# Nanobody design against a DUF4369 domain-containing protein from Pedobacter

## The starting design and how it sits

The target is a DUF4369 domain-containing protein from Pedobacter, and the chain shown may be only one domain of it.

Target sequence: MTIKQILPITLSLCLFMSCKKNNEKVVFNGTYKGKFIEGLTNQLVSVNAEIKFDGTDYIATNGTGIFAVENSQIKFSMAYIATMDYIGNKVLNGDYKFVIKGDSLILDRITSEINYKNQYRLKRMN

The binder is a nanobody of 125 residues.

Starting binder sequence: QVQLVESGGGSVQAGGSLRLSCAASGNTRNIRQMGWFRQGPGKEREGVASINTKFDRPYYTDSVKGRFTISQDNAKNTIYLQMNSLKPEDTAMYFCAGVELPRASRSPFGNFDYWGRGTQVTVSS

In silico complex, binder last:
Amino acid sequence: MTIKQILPITLSLCLFMSCKKNNEKVVFNGTYKGKFIEGLTNQLVSVNAEIKFDGTDYIATNGTGIFAVENSQIKFSMAYIATMDYIGNKVLNGDYKFVIKGDSLILDRITSEINYKNQYRLKRMN
Amino acid sequence: QVQLVESGGGSVQAGGSLRLSCAASGNTRNIRQMGWFRQGPGKEREGVASINTKFDRPYYTDSVKGRFTISQDNAKNTIYLQMNSLKPEDTAMYFCAGVELPRASRSPFGNFDYWGRGTQVTVSS
């Protein structure tokens, strides 16, 4: 019972509304390293990935720019790519759902494209 | 409202070194990328080196990799270009440039908004 567990009956006000703390603003800061997983669901590839967050800025292996957090989503607005070898879905840009558990950060790109994965599986380094 | 002032240019023999400085003043708080460009005689202006000032991340054009080093001193709002093993082909007017939010580009040398007046570097044989 990990999360200061929802007390079953003592906080009735919490029961009719979400007892989860609604983080109106999740702040990302520091260095995250791990894997970027991308491709068709039967042809996934995995490469090393790094994202640094500082204020409203991000820099990743394959792009840099500004990010914003709203609800359980993070929007990356890429300013430029570092190399001509990375185009389209291989740069960190666009809307992602995020999940944080301890030092782990999972980013899943929000897309209408069925059978295509674009996911970061990262761990905080500092 | 951002002003960029270069210094450190001059004449040097091939194989020599120079260090350029670019001091930024005015509303510099939002500058996210700064860099060095050069224009040689009869040539188009080209990127040389740039740096993401927030993450201290440098980028270099291929012709200067291993010879030139870009760096910064955030306390002084200044970037530097250490130029070693200079060649006559490095002869150019060197410009400092900056941008608050780089627009979408295929290159870390794209779409700079603020420019200095330049400083001449001349490399003789």

Residues in both chains are numbered sequentially along the sequence shown, not by an antibody scheme. Structures and outcomes alike are computed, not measured: each verdict on binding rests on how a predicted interface is judged.

In the starting model, all three binder loops reach the target. In CDR1, binder Arg32 forms a salt bridge with target Asp57, and Gln33 hydrogen bonds to target Tyr80. In CDR2, Phe55 covers the widest patch, touching target Lys52, Phe53, Asp54, Asp57, Tyr58 and Ile59. Around it, Lys54 lies against target Asp54 and Asp57, Arg57 against Ile59, and Tyr59 against Tyr80 and Ala82. In CDR3, Leu101 meets target Ile66, Pro102 meets Ala79 and Tyr80, and Pro108 meets Tyr80, while Ser105 pairs backbone to backbone with Ala79 and Ile81. The target thus offers an acidic patch beside a greasy, aromatic one.

## p.Arg32Lys, p.Tyr59Phe and p.Arg103Lys

In comparison to the incumbent, the binder carrying p.Arg32Lys, p.Tyr59Phe and p.Arg103Lys shows a predicted loss of affinity for the target, so the starting design stays the incumbent. Arg32 holds target Asp57 by charge, Tyr59 rests on target Tyr80 and Ala82, and Arg103 only grazes Ala79. The mutant has no reliably predicted placement, so its new contacts cannot be read. Lysine keeps the positive charge and phenylalanine keeps the ring, so these contacts do not explain the loss.

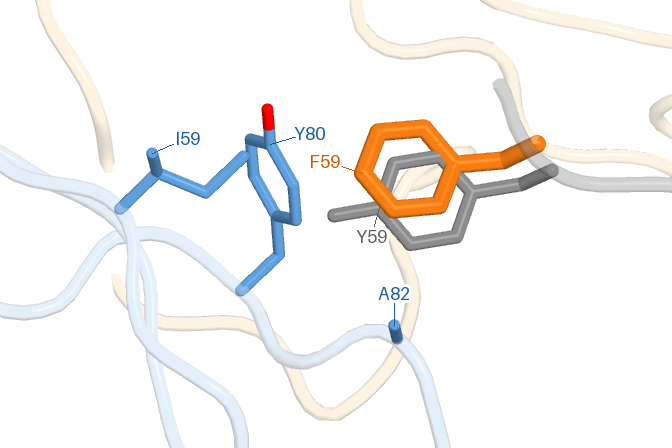
Close-up of p.Tyr59Phe near target Ile59, Tyr80 and Ala82, with the old side chain in gray, the new one in orange and the target's residues in blue. The close-ups each come from a single predicted structure, whose polar contacts are dashed; only those that persist from model to model count as bonds in the text.

## p.Ala104Pro, p.Arg106Tyr and p.Asp113Asn

Consequence of p.Ala104Pro, p.Arg106Tyr and p.Asp113Asn: roughly preserved binding, as predicted. The incumbent is unchanged. Residue 104, in CDR3, lightly touches target Met78 and Ala79 as either alanine or proline. Arg106 has only slight contact with target Ile81 and Met84, whereas Tyr106 lies against Met78. Residue 113 has no steady target contact before or after. The tyrosine's new contact probably adds too little to shift the overall balance.

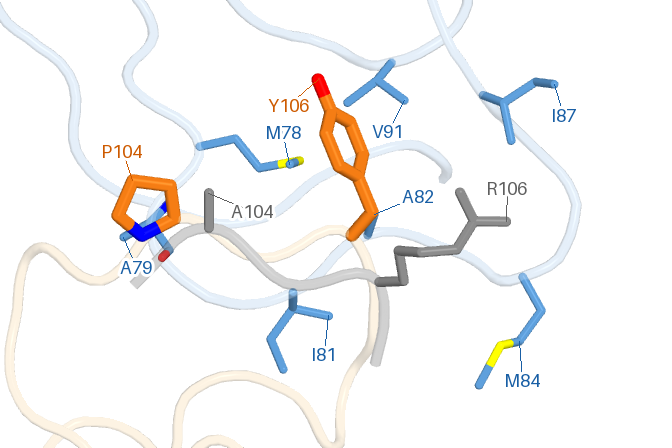
Close-up of p.Arg106Tyr and p.Ala104Pro, with target Met78, Ala79, Ile81, Ala82, Met84, Ile87 and Val91.

## p.Phe55Leu, p.Tyr59Arg and p.Pro102Asp

It would seem that p.Phe55Leu, p.Tyr59Arg and p.Pro102Asp leave predicted affinity for the target lower, and the incumbent holds. All three positions carry contacts: Phe55 across the patch from target Lys52 to Ile59, Tyr59 on Tyr80 and Ala82, and Pro102 on Ala79 and Tyr80. The mutant's own pose is too uncertain to show what replaces them. A likely reason is that two rings are lost and two charges enter largely nonpolar contacts, though the shares of the three mutations cannot be separated.

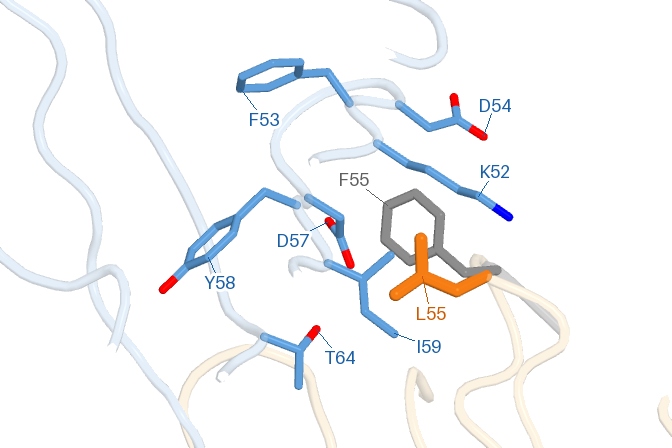
Close-up of p.Phe55Leu, the mutant laid onto the earlier pose, with target Lys52, Phe53, Asp54, Asp57, Tyr58, Ile59 and Thr64.

## p.Arg32Phe and p.Tyr59Leu

The model suggests that p.Arg32Phe and p.Tyr59Leu leave affinity for the target lower than before, so neither is kept. In the incumbent, Arg32 in CDR1 is salt bridged to target Asp57, and Tyr59 in CDR2 covers Tyr80 and Ala82. No trustworthy arrangement emerges for the mutant. Phenylalanine cannot answer Asp57's charge, which may account for part of the loss.

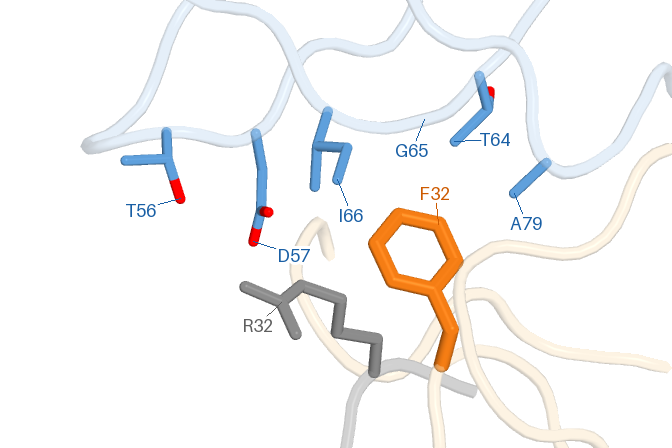
Close-up of p.Arg32Phe, with target Thr56, Asp57, Thr64, Gly65, Ile66 and Ala79.

## p.Arg32Pro, p.Leu101Lys and p.Arg106Glu

The sequence containing p.Arg32Pro, p.Leu101Lys and p.Arg106Glu is predicted to bind the target more loosely, and the incumbent remains. Arg32 supplies the salt bridge to target Asp57, Leu101 lies on target Ile66, and Arg106 scarcely meets Ile81 and Met84. The mutant's interface is not confidently resolved. Proline removes the charge facing Asp57 and lysine puts one beside Ile66, and either change could plausibly hurt.

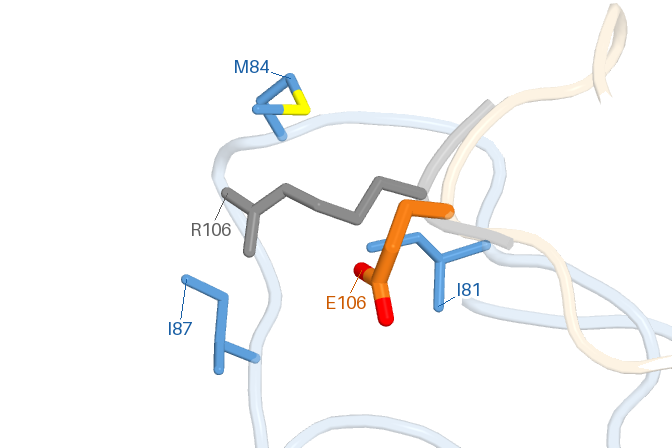
Close-up of p.Arg106Glu, the mutant laid onto the earlier pose, with target Ile81, Met84 and Ile87.

## p.Gln33His, p.Ala104Pro and p.Arg106Gly

Against the target, p.Gln33His, p.Ala104Pro and p.Arg106Gly make for a far better binder by prediction. All three are carried forward, and this mutant becomes the incumbent. His33 keeps both the hydrogen bond and the contact that Gln33 makes with target Tyr80. Pro104 still only brushes Met78 and Ala79. The visible change is at 106, where the glancing arginine gives way to a glycine whose backbone hydrogen bonds with that of Ala79. Losing the bulky side chain may allow that closer approach. Pro104 also appears in the roughly neutral mutant with Tyr106, so it looks unlikely to explain the gain alone, but His33 and Gly106 are not separated.

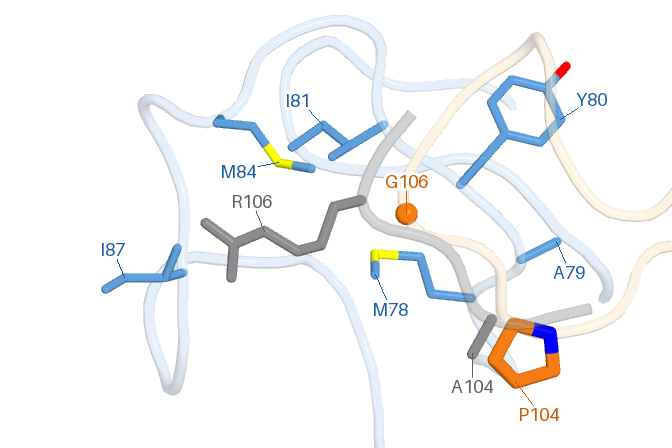
Close-up of p.Arg106Gly and p.Ala104Pro, with target Met78, Ala79, Tyr80, Ile81, Met84 and Ile87.

## p.Arg32Asn, p.Arg57Ser and p.Gly106Thr

In comparison to the incumbent, the binder carrying p.Arg32Asn, p.Arg57Ser and p.Gly106Thr shows a large predicted loss of affinity for the target. The incumbent stands. At stake are Arg32's salt bridge to target Asp57, Arg57's contact with target Ile59, and Gly106's backbone pairing with Ala79. The mutant cannot be placed with confidence. Asparagine is uncharged and serine is much shorter than arginine, so both probably give up reach or attraction.

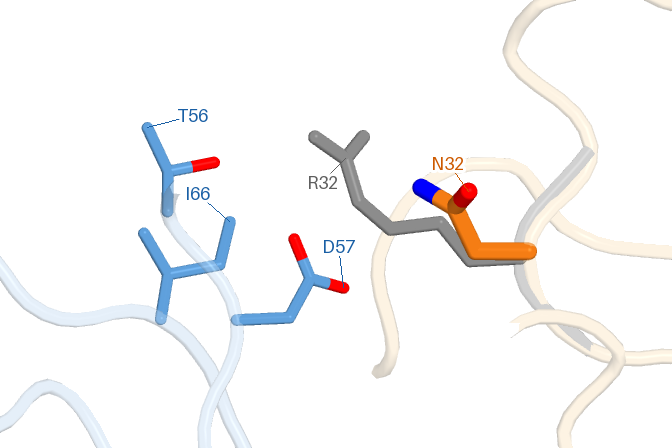
Close-up of p.Arg32Asn, the mutant laid onto the earlier pose, with target Thr56, Asp57 and Ile66.

## p.Lys54Asn, p.Pro102Trp and p.Pro108Trp

Consequence of p.Lys54Asn, p.Pro102Trp and p.Pro108Trp: much weakened binding, by prediction, and no change of incumbent. Lys54 lies along target Asp54 and Asp57, Pro102 meets Ala79, and Pro108 meets Tyr80. How the mutant docks is unclear. Two tryptophans are far larger than the prolines they replace, so crowding in CDR3 is a reasonable suspicion, alongside the lost positive charge at 54.

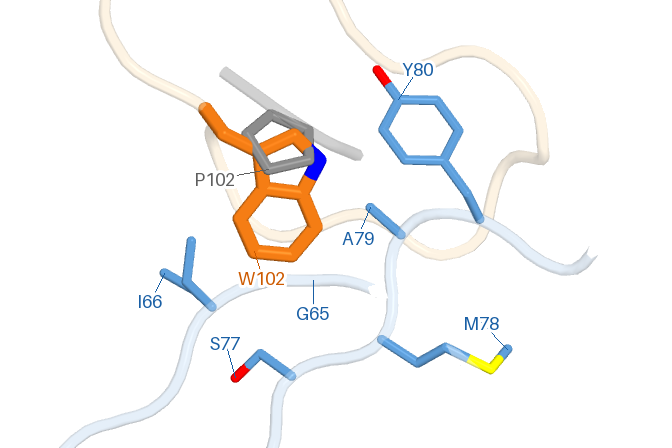
Close-up of p.Pro102Trp, with target Gly65, Ile66, Ser77, Met78, Ala79 and Tyr80.

## p.Arg57Gln, p.Glu100Arg and p.Arg103Gly

It would seem that p.Arg57Gln, p.Glu100Arg and p.Arg103Gly leave predicted affinity for the target higher. The three mutations join the incumbent. Gln57 keeps the contact with target Ile59, and residue 103 still barely reaches Ala79. The clearest gain is at 100: the old glutamate has no steady target contact, while Arg100 forms a salt bridge with target Asp57. Leu101 now reaches Gly65 and Ala79, and Pro102 shifts from Ala79 to Tyr80. In exchange, His33's hydrogen bond to Tyr80 and Ser105's backbone pairing with Ala79 disappear. Opposite charge at Asp57 is the likeliest benefit, though the mutations are not tested apart.

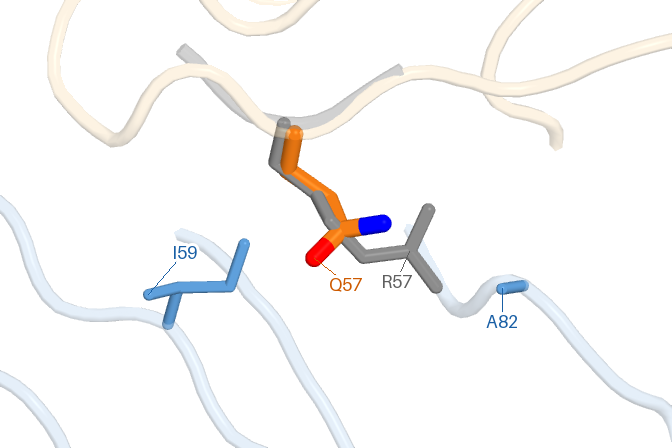
Close-up of p.Arg57Gln, with target Ile59 and Ala82.

## p.Pro102Arg and p.Pro108Gly

The model suggests that p.Pro102Arg and p.Pro108Gly leave affinity for the target far lower than before, and both are dropped. In the incumbent, both prolines rest against target Tyr80. The mutant yields no dependable pose. Glycine has no side chain to cover the tyrosine ring, and arginine replaces a compact nonpolar residue with a long charged one, so a loss of contact at Tyr80 is a fair inference.

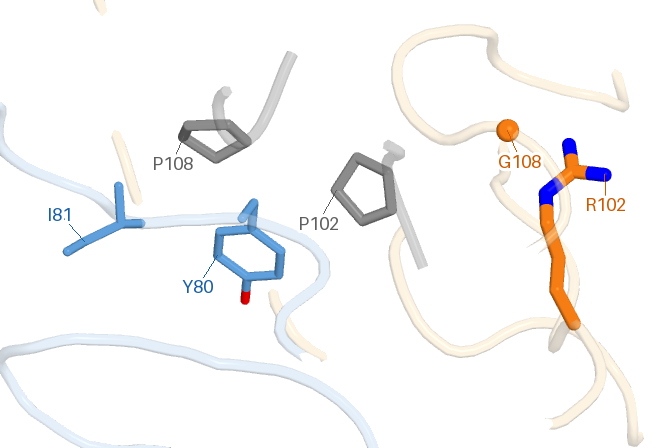
Close-up of p.Pro108Gly and p.Pro102Arg, the mutant laid onto the earlier pose, with target Tyr80 and Ile81.

## p.Ser107Asn and p.Pro108Glu

The sequence containing p.Ser107Asn and p.Pro108Glu is predicted to bind the target with roughly unchanged tightness, so the incumbent keeps its place. The binder settles in a different pose, however. Ser107's faint touch on target Tyr80 is gone, and so is Pro108's contact with that ring. Glu108 instead forms a salt bridge with target Lys75, while sitting close to the like charge of Asp95. That attraction and repulsion may partly offset each other.

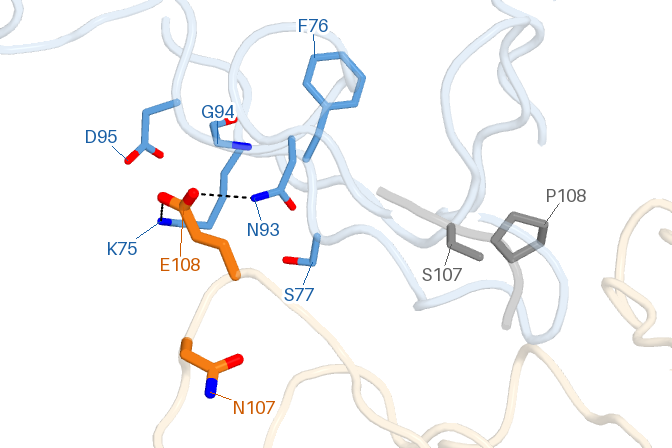
Close-up of p.Pro108Glu and p.Ser107Asn, the old binder laid onto the new pose, with target Lys75, Phe76, Ser77, Asn93, Gly94 and Asp95.

## p.Lys54Arg and p.Gly106Asp

Against the target, p.Lys54Arg and p.Gly106Asp make for a worse binder by prediction, and the incumbent is retained. Arg54 forms a salt bridge with target Asp57 but no longer lies on Asp54. At 106, the glycine's backbone hydrogen bond with Ile81 shrinks to a faint touch. Leu101 also loses Gly65 and Ala79, even as His33 regains its hydrogen bond to Tyr80 and Ser105 its backbone pairing with Ala79. The losses in CDR3 seem to outweigh the gains, but the pair does not show which mutation is responsible.

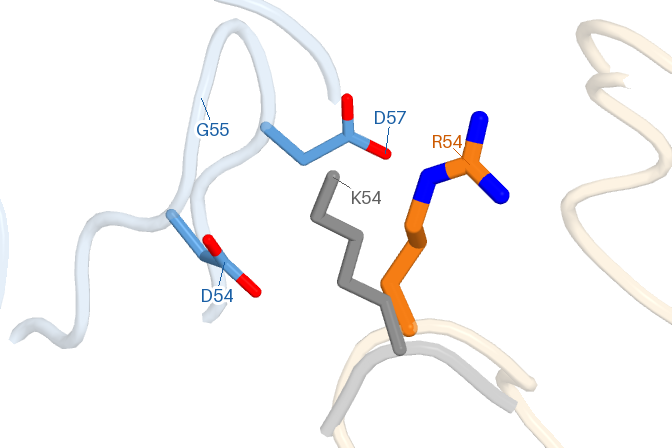
Close-up of p.Lys54Arg, with target Asp54, Gly55 and Asp57.

## p.Phe55Lys and p.Pro108Trp

In comparison to the incumbent, the binder carrying p.Phe55Lys and p.Pro108Trp shows a large predicted loss of affinity for the target. Nothing is carried forward. Phe55 is the broadest contact in CDR2, spanning target Lys52 to Ile59, and Pro108 covers Tyr80. The mutant's placement is unreliable. Lysine lacks the aromatic ring and brings a positive charge near target Lys52, a plausible cause of trouble.

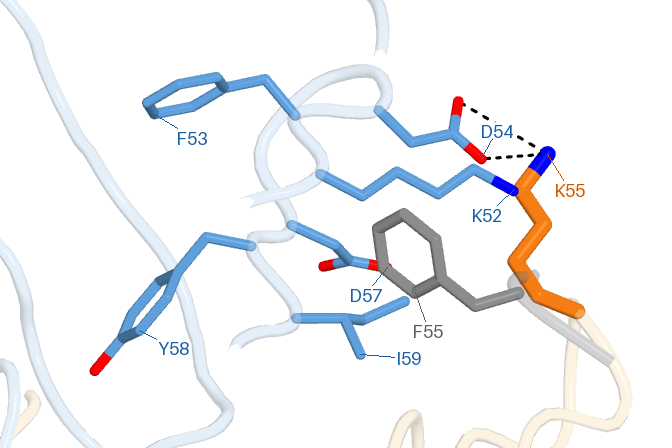
Close-up of p.Phe55Lys, with target Lys52, Phe53, Asp54, Asp57, Tyr58 and Ile59.

## p.Lys54Tyr and p.Ser107Phe

Consequence of p.Lys54Tyr and p.Ser107Phe: greatly weakened binding in the prediction, with the incumbent untouched. Lys54 sits by target Asp54 and Asp57, and Ser107 just meets Tyr80. No firm contacts can be assigned to the mutant. Tyrosine gives up the positive charge that suits two aspartates, and phenylalanine is much bulkier than serine; either may contribute.

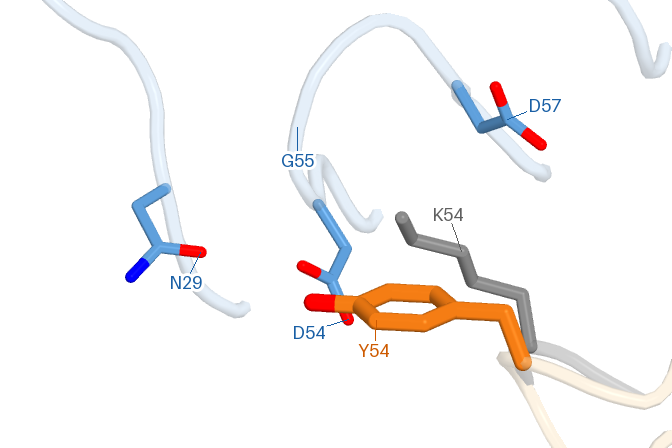
Close-up of p.Lys54Tyr, the mutant laid onto the earlier pose, with target Asn29, Asp54, Gly55 and Asp57.

## p.Arg32Glu, p.Lys54Gln and p.Arg100Tyr

It would seem that p.Arg32Glu, p.Lys54Gln and p.Arg100Tyr leave predicted affinity for the target much lower, and the incumbent stays. Arg32 and Arg100 both form salt bridges with target Asp57, and Lys54 lies against Asp54 and Asp57. The mutant lacks a convincing pose, but the charge change is plain: three positive side chains vanish and one becomes negative, facing an acidic patch. Repulsion and lost attraction probably both count.

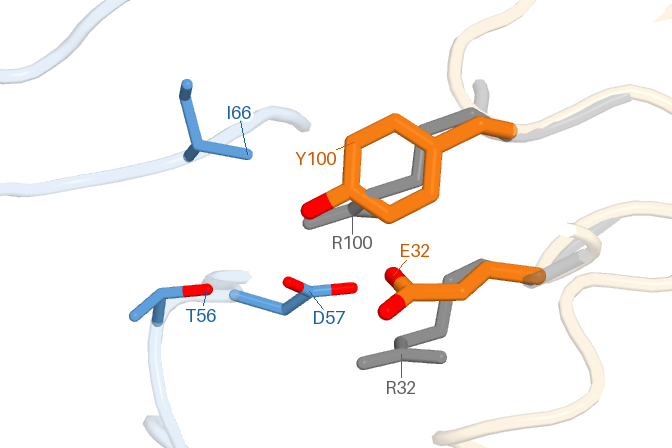
Close-up of p.Arg100Tyr and p.Arg32Glu, the mutant laid onto the earlier pose, with target Thr56, Asp57 and Ile66.

## p.Asn52Val, p.Tyr59Asn and p.Ser107Leu

The model suggests that p.Asn52Val, p.Tyr59Asn and p.Ser107Leu leave affinity for the target far lower than before. The incumbent continues. Asn52 and Tyr59 both hydrogen bond to target Tyr80, Tyr59 also covers Ala82, and Ser107 lightly touches Tyr80. The mutant's geometry remains unsettled. Valine's side chain cannot hydrogen bond and asparagine has no ring, so the hold on Tyr80 likely suffers.

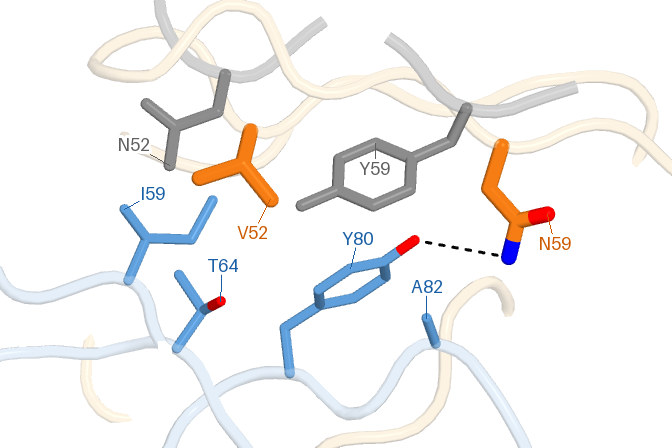
Close-up of p.Tyr59Asn and p.Asn52Val, with target Ile59, Thr64, Tyr80 and Ala82.

## p.Lys54Arg and p.Leu101Ile

The sequence containing p.Lys54Arg and p.Leu101Ile is predicted to bind the target more tightly, so both mutations are carried into a new incumbent. Lys54's contacts with target Asp54 and Asp57 become a salt bridge from Arg54 to Asp54. Ile101 keeps Gly65 and Ala79 and adds Tyr80. His33 regains its hydrogen bond to Tyr80, and Gly106 its backbone pairing with Ala79. Charge pairing at 54 and nonpolar contact at 101 both fit the gain, but neither is isolated.

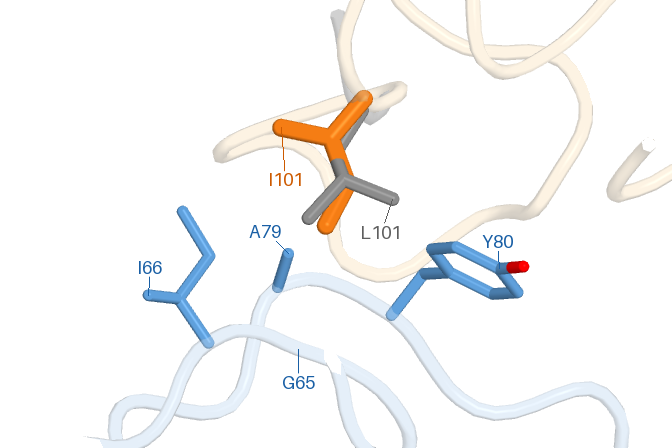
Close-up of p.Leu101Ile, with target Gly65, Ile66, Ala79 and Tyr80.

## p.Arg54Lys, p.Phe55Leu and p.Tyr59Thr

Against the target, p.Arg54Lys, p.Phe55Leu and p.Tyr59Thr make for a far worse binder by prediction, and the incumbent is kept. Arg54 is salt bridged to target Asp54, Phe55 spans Lys52 to Ile59, and Tyr59 covers Tyr80 and Ala82. The mutant has no well-defined pose. Lysine preserves the charge at 54, so the loss of two aromatic rings is the more likely culprit.

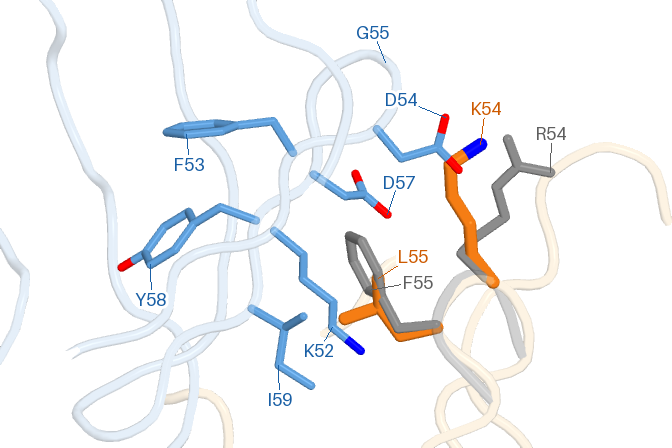
Close-up of p.Phe55Leu and p.Arg54Lys, the mutant laid onto the earlier pose, with target Lys52, Phe53, Asp54, Gly55, Asp57, Tyr58 and Ile59.

## The final design

The best design is the last incumbent, predicted to bind far better than the start. It carries p.Gln33His, p.Lys54Arg, p.Arg57Gln, p.Glu100Arg, p.Leu101Ile, p.Arg103Gly, p.Ala104Pro and p.Arg106Gly. Confidence in its modelled interface is moderate.

Final binder sequence: QVQLVESGGGSVQAGGSLRLSCAASGNTRNIRHMGWFRQGPGKEREGVASINTRFDQPYYTDSVKGRFTISQDNAKNTIYLQMNSLKPEDTAMYFCAGVRIPGPSGSPFGNFDYWGRGTQVTVSS

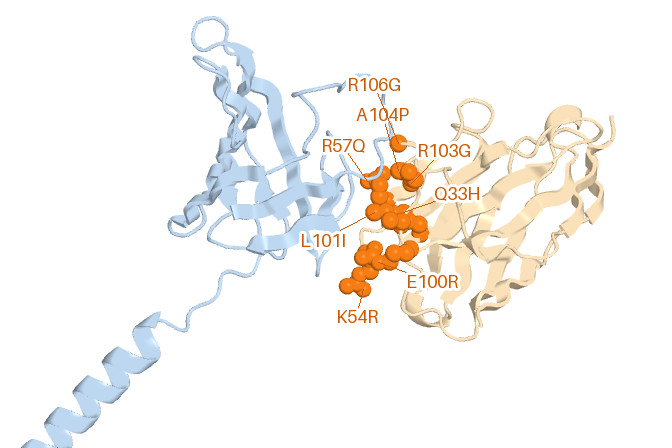
The whole final complex, with the target in pale blue, the binder in pale orange and the side chains that differ from the start as orange spheres.

## What this target wants from a binder

The predictions favor positive charge facing target Asp54 and Asp57. Arginine at binder positions 32, 54 and 100 supplies it in the final design. Every replacement tried at 32 accompanies a loss, even lysine, though never alone. At 54, arginine appears in one worse mutant and one better one, so its value depends on its company or is modest; asparagine, glutamine and tyrosine appear only in much worse mutants.

They also favor aromatic side chains at 55 and 59. Leucine and lysine at 55 fare badly, as do arginine, leucine, asparagine and threonine at 59. Phenylalanine at 59 also sits in a losing mutant, so a ring alone may not suffice there.

Around target Tyr80, the favored set is His33, Asn52, a nonpolar residue at 101, and proline at 102. Aspartate, tryptophan and arginine at 102 all coincide with losses. Proline at 108 is the safer choice: tryptophan and glycine accompany large losses, while glutamate is tolerated only in a different pose. At 107, small serine looks preferable to phenylalanine or leucine, and asparagine passes without clear effect.

Position 106 seems to want glycine, whose backbone can pair with the target's edge at Ala79 and Ile81; threonine, aspartate and glutamate there all go with weaker predicted binding. Position 57 accepts glutamine, while serine appears in a much worse mutant. Above all, the predictions advise against negative charge near the aspartates, and against bulk or charge where CDR3 meets Tyr80. Because nearly every lesson comes from combined mutations, single changes to the final design would be the most informative test.